# Editing a minibinder against a YceI-like protein

Our target is a lipid/polyisoprenoid-binding YceI-like domain-containing protein from an unclassified Brevundimonas.

Target sequence: MALAACDRPATAPEAPGASQVGAFRHDLPEDVSGYYIPTEAARVDGWRLHHVFMGQVPDFMAWESGERSASFAPVMMEFEADGQGARRTRLIPTRYDVTEDRLRFEAHSRELGAVSFDGKLDQGALSTARRNLGDEGVVLKGTLKVGSRTFNNVAMRWWAGD

Starting minibinder: MSEEVKKVIKLVKEKKNLVEIADILKNKKIRFEFYEELKKMLKSGEKEEGKEIIRTLVEMLYEDSKKLANPPFASHLIYALEPILEKAQ

Every structure and outcome here comes from a prediction model, not from measurement, and real binding may differ.

## 1. Y79D

We begin in the binder's helix 5, with Y79D. The tyrosine lies against the target's Y35, F53, F72, M76 and R90, and hydrogen-bonds to its H51 and E78.

This edit is predicted to weaken binding drastically, so the starting design remains our template, the best design so far. The mutant cannot be placed reliably on the target, leaving no new contacts to inspect. Probably a small, charged carboxylate is a poor occupant for this largely hydrophobic site, especially with the target's E78 nearby.

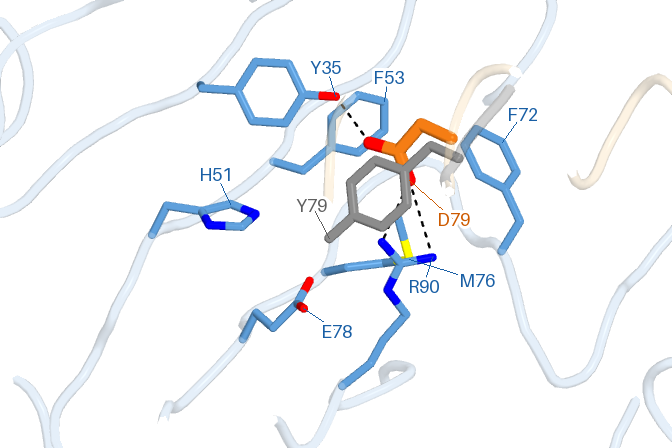
Y79D with the target's Y35, H51, F53, F72, M76, E78 and R90, showing the old side chain in gray, the new one in orange and target residues in blue. Only one of the repeated predictions is pictured each time, with dashes for its possible hydrogen bonds; the text goes by what most predictions agree on, which may be fewer bonds.

## 2. S75D

One turn back along the same helix, we have S75D. The serine hydrogen-bonds to two oppositely charged target residues, E78 and R88.

Predicted affinity increases, and this mutant becomes the template. The aspartate forms a salt bridge with R88 and rests against the target's H51. It also sits close to the negative charge of E78, and the binder's K66 loses contact with the target's G85. The new ion pair and packing seem to outweigh those costs.

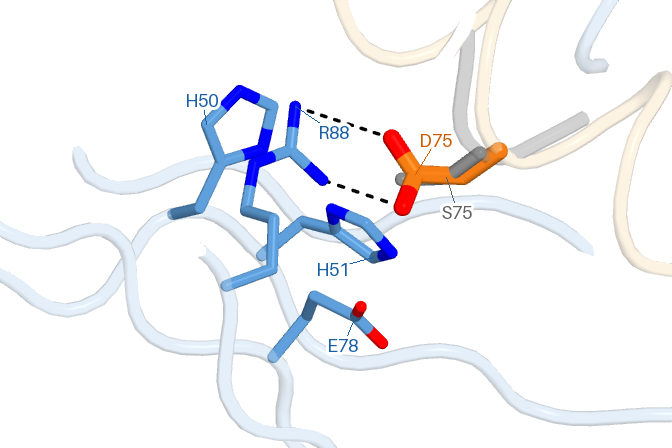
S75D beside the target's H50, H51, E78 and R88.

## 3. D75R

Now the charge at that position is reversed, with D75R. Recall that the aspartate touches the target's H51 and pairs with its R88, while lying near E78.

The mutant is predicted to bind far worse, and we keep D75. No trustworthy binding arrangement emerges, so we can only infer the cause. Arginine might in principle pair with E78, but it also brings a long, positive side chain up to R88, and may simply not fit.

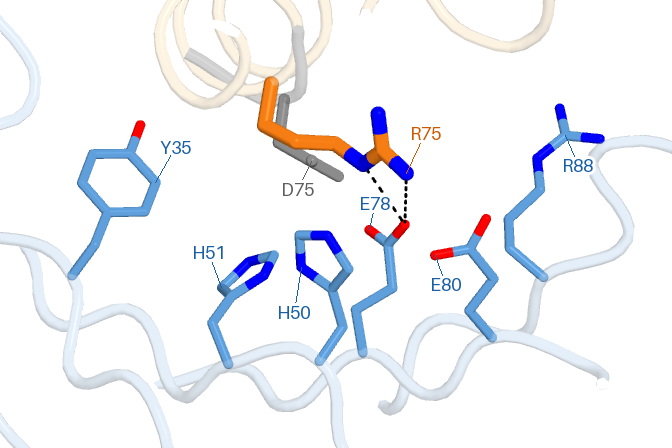
D75R among the target's Y35, H50, H51, E78, E80 and R88.

## 4. K87E

Near the end of binder helix 5 comes K87E. This lysine has no lasting contact with the target.

Predicted affinity is essentially unchanged, and the template stays. The glutamate finds no steady partner either. Elsewhere, the binder's F73 picks up a contact with the target's D162, to no evident benefit. Charge probably matters little this far out on the helix.

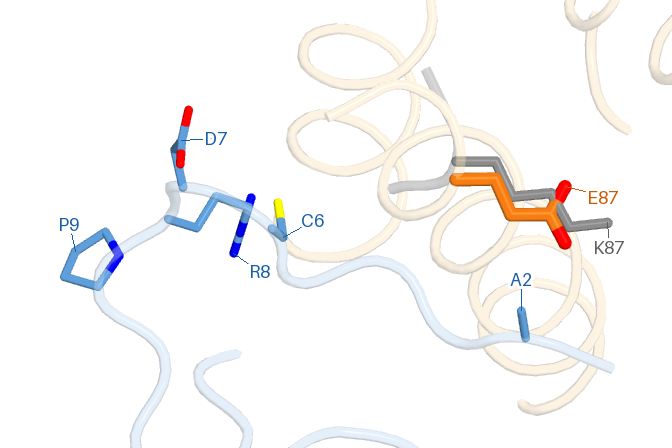
K87E with the target's A2, C6, D7, R8 and P9.

## 5. P72Y

Let's go to the other end of helix 5 for P72Y. The proline nestles against the target's I37, H50 and W159, all on strands.

The edit is expected to enhance affinity, and we carry it forward alongside D75. Tyrosine keeps all three of those neighbors and reaches the target's H51 as well. The likely explanation is that its broad ring covers more of this aliphatic and aromatic surface than the compact proline can.

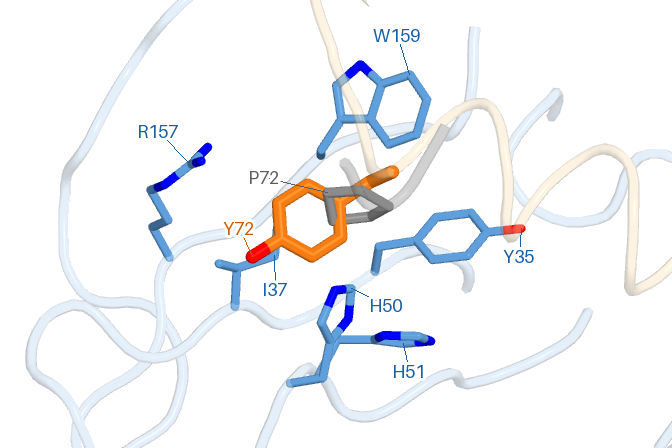
P72Y with the target's Y35, I37, H50, H51, R157 and W159.

## 6. H76N

A turn further along the binder helix is H76N. In the template, the histidine hydrogen-bonds to the target's Y35 and to the backbone of G161. It lies against both, and also against A5, C6 and D7 near the target's N-terminus.

This mutant is inferior by the score, so histidine stays. Asparagine preserves the bonds to Y35 and G161, and even adds a backbone hydrogen bond involving Y35, while the binder's F73 gains contact with the target's D162. What disappears is the packing with A5, C6 and D7. That suggests the ring supplies useful surface that hydrogen bonds alone do not replace.

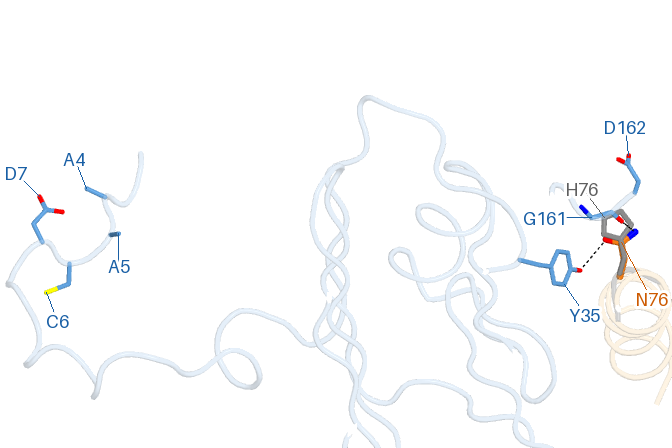
H76N with the target's A4, A5, C6, D7, Y35, G161 and D162.

## 7. Y79Q

We return to binder position 79 with Y79Q. Remember the tyrosine's target partners: Y35, F53, F72, M76 and R90 for packing, H51 and E78 for hydrogen bonds.

Predicted affinity decreases, and the edit is dropped. Glutamine still touches F53 and F72 and hydrogen-bonds to Y35, but it no longer reaches H51, M76, E78 or R90. The binder's Y62 also loses its hydrogen bond to R90, although its H76 gains one to the target's D162. A neutral amide appears more tolerable than aspartate, yet fills only part of the ring's space.

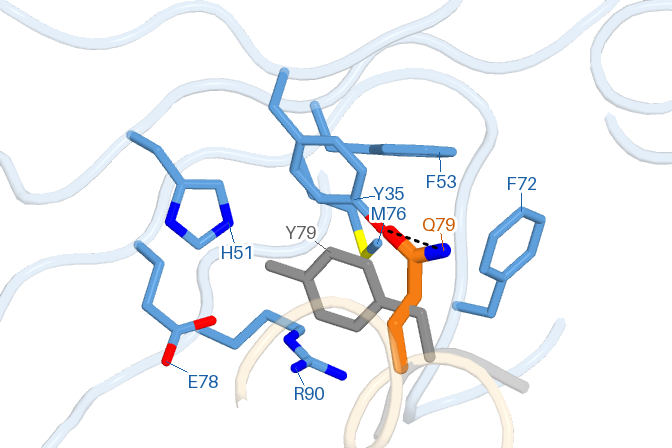
Y79Q with the target's Y35, H51, F53, F72, M76, E78 and R90.

## 8. K39E

Over in binder helix 3, the edit is K39E. The lysine only grazes P9, near the target's N-terminus.

The mutant is predicted to bind about as well as the template, and we do not adopt it. Glutamate makes no persistent target contact. Presumably the original touch is too slight to be missed.

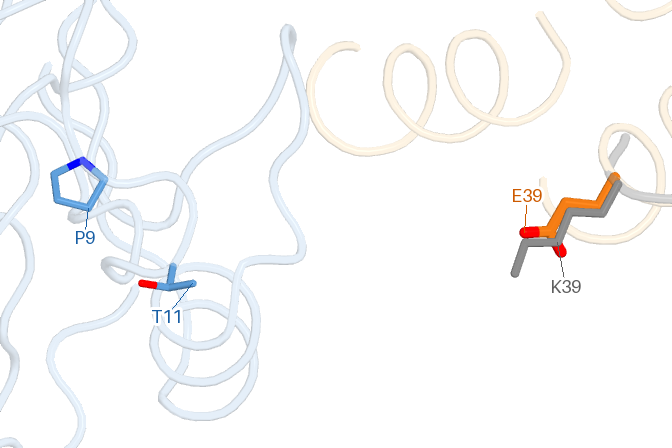
K39E near the target's P9 and T11.

## 9. Y79N

Next is Y79N, in helix 5. The binder's tyrosine, as before, spans the target's Y35, F53, F72, M76 and R90, and bonds to H51 and E78.

The edit is expected to reduce affinity, so Y79 remains. Asparagine hydrogen-bonds to Y35 and R90, but the hydrophobic packing is gone, as are the bonds to H51 and E78. Once again the binder's Y62 loses its bond to R90. Taken together, aspartate, glutamine and asparagine suggest that this site needs aromatic bulk and reach, though they cannot separate the ring's contribution from the hydroxyl's.

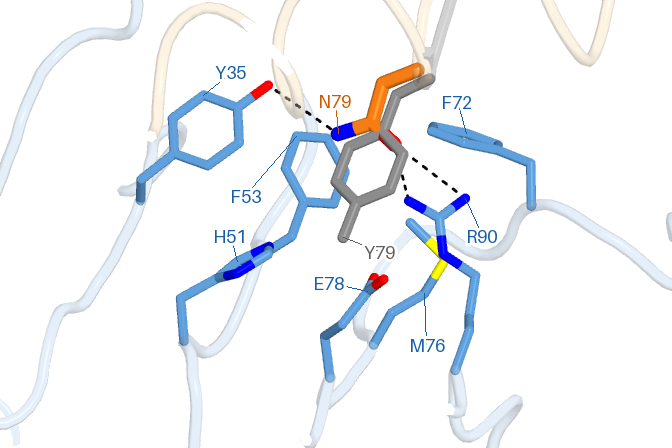
Y79N with the target's Y35, H51, F53, F72, M76, E78 and R90.

## 10. K87M

Here K87M puts an uncharged, hydrophobic side chain near the binder's C-terminus. The lysine it replaces has no stable partner on the target.

Predicted affinity holds about level, and the template keeps its lysine. Methionine does not settle on the target either. With positive, negative and nonpolar residues all faring alike, this position seems to lie outside the working interface.

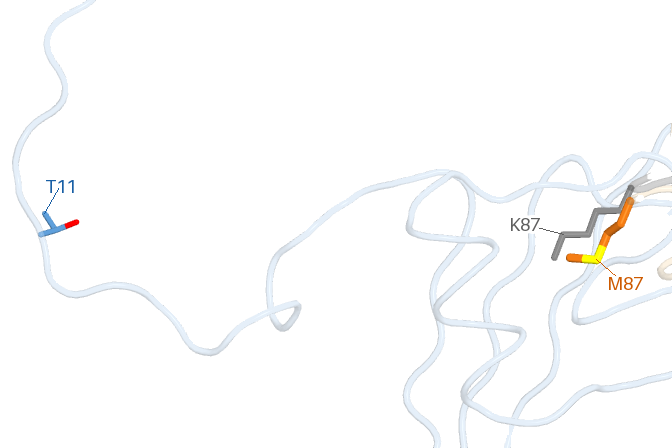
K87M with the target's T11.

## 11. S65I

We move to binder helix 4 for S65I. This serine hydrogen-bonds to the target's R88 in the starting design, but only brushes it in the current template.

The change is predicted to weaken binding, and we leave it behind. Isoleucine now leans on A86, in a target loop. An added hydrophobic contact sounds helpful, so the contacts do not explain this result. One possibility is that a branched, nonpolar side chain sits awkwardly near the charged R88.

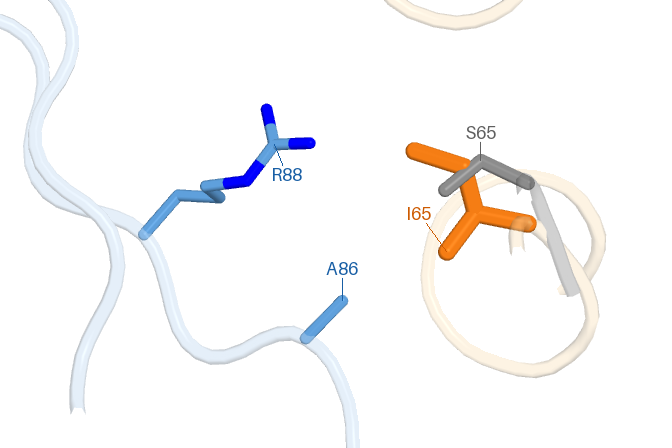
S65I beside the target's A86 and R88.

## 12. D75H

Back in binder helix 5, consider D75H. The aspartate has its salt bridge to the target's R88, its contact with H51 and its like-charged neighbor E78.

This mutant is predicted to bind worse, and D75 stays in the template. Histidine lies against H51, E78 and R88 and hydrogen-bonds to E78, while the binder's S65 regains its bond to R88. The salt bridge, however, is lost. Since aspartate outperforms serine, arginine and histidine, pairing with R88 probably matters more here than accommodating E78.

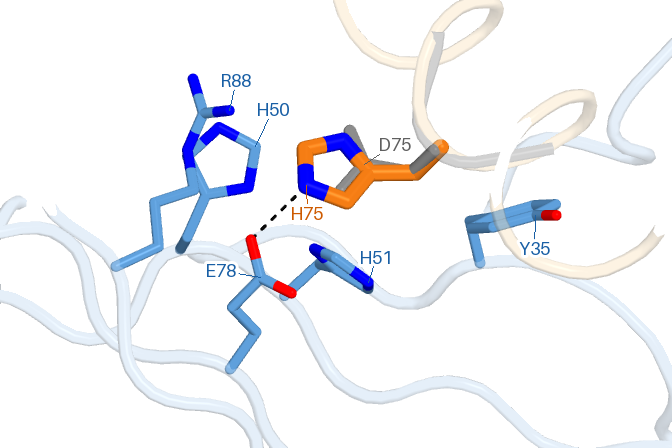
D75H among the target's Y35, H50, H51, E78 and R88.

## 13. E82D

Further down the binder helix, E82D shortens a side chain by one methylene group. The glutamate forms a salt bridge with the target's R90.

The edit is predicted to strengthen binding, and it joins D75 and Y72 in the template. Aspartate keeps the salt bridge, and the binder's E86 gains a contact with A70 in a target loop. Perhaps the shorter side chain holds R90 with less freedom of movement, or lets the helix settle closer to that loop.

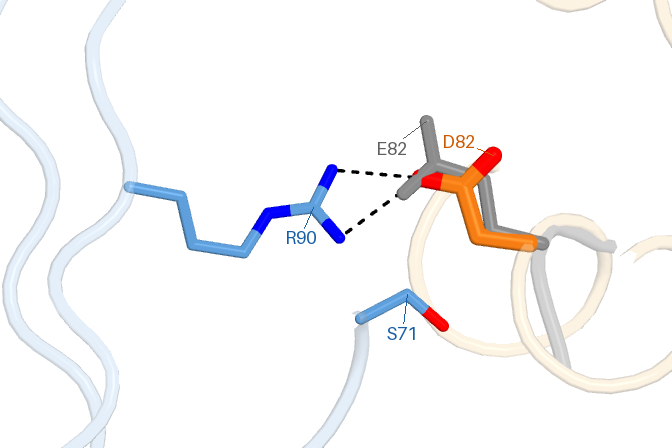
E82D with the target's S71 and R90.

## 14. P83Q

Right next door in the binder is P83Q. This proline, within helix 5, rests on the target's F72.

Predicted affinity barely moves, so we stay with proline. Glutamine also rests on F72. The binder's H76 gains contact with the target's W159, while its E86 loses both the A70 contact and a hydrogen bond to the backbone of S71. These shifts may cancel, or may each count for little.

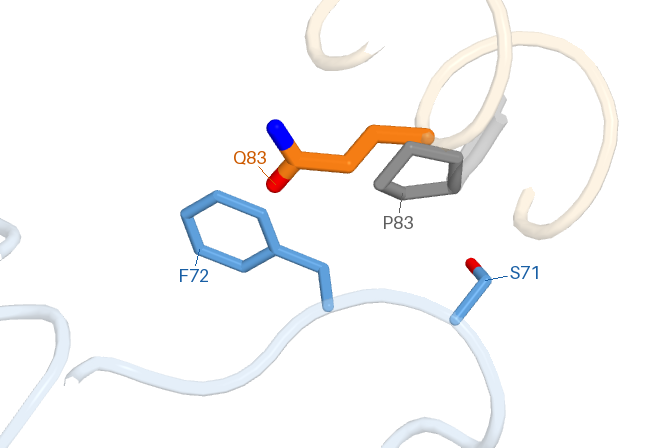
P83Q beside the target's S71 and F72.

## 15. D82H

With D82H, we exchange a binder carboxylate for an imidazole ring. The aspartate's contact is its salt bridge to the target's R90.

Predicted affinity decreases, and the template retains D82. Histidine touches the target's S71 and hydrogen-bonds to R90, but offers no negative charge. The binder's E86 loses its A70 contact and its bond to the S71 backbone. Because the same losses accompany P83Q without a net penalty, the missing salt bridge is the likelier cause.

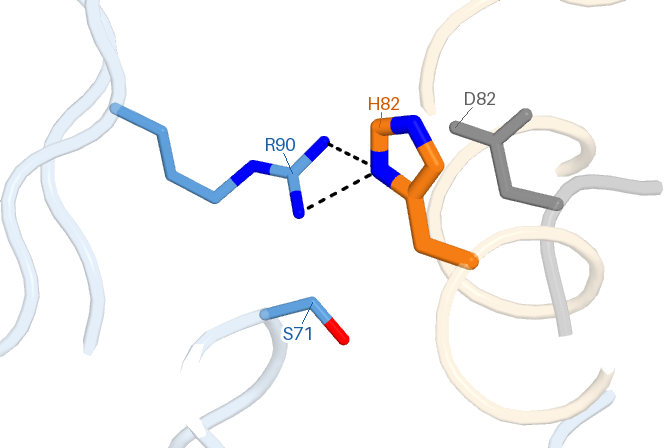
D82H with the target's S71 and R90.

## What this target wants

The best design combines P72Y, S75D and E82D. It is predicted to bind far better than the starting design, and its interface is modelled with confidence.

Final sequence: MSEEVKKVIKLVKEKKNLVEIADILKNKKIRFEFYEELKKMLKSGEKEEGKEIIRTLVEMLYEDSKKLANPYFADHLIYALDPILEKAQ

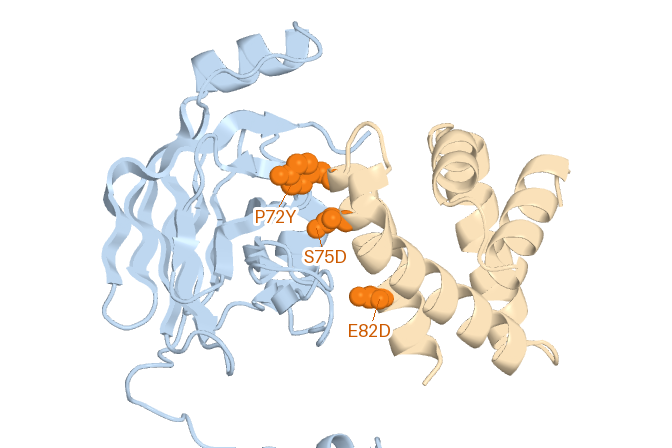
The final complex, with the target in pale blue, the binder in pale orange and the side chains that differ from the start as orange spheres.

The predictions favor an interface carried by binder helix 5, with rings at three positions. Tyrosine at 72 covers the target's I37, H50, H51 and W159. Histidine at 76 engages Y35 and G161. Tyrosine at 79 fills the site formed by Y35, F53, F72 and M76 while bonding to H51 and E78. Alongside these rings, the predictions favor short acidic side chains facing the target's arginines: aspartate at 75 for R88, and at 82 for R90.

Supporting contacts, which no edit tests directly, come from the binder's Y62 at the same arginines, its N70 and F73 at W159, its E86 along the S69–S71 loop and its R31 at D162. Binder positions 39, 83 and 87 tolerate the edits tried.

As for what to avoid, the predictions disfavor smaller polar replacements for the binder's H76 and Y79, and isoleucine at 65. They also disfavor giving up the negative charge at 75 or 82. The largest predicted penalties come from aspartate at 79 and arginine at 75, so a charge has to suit its particular neighbors on the target.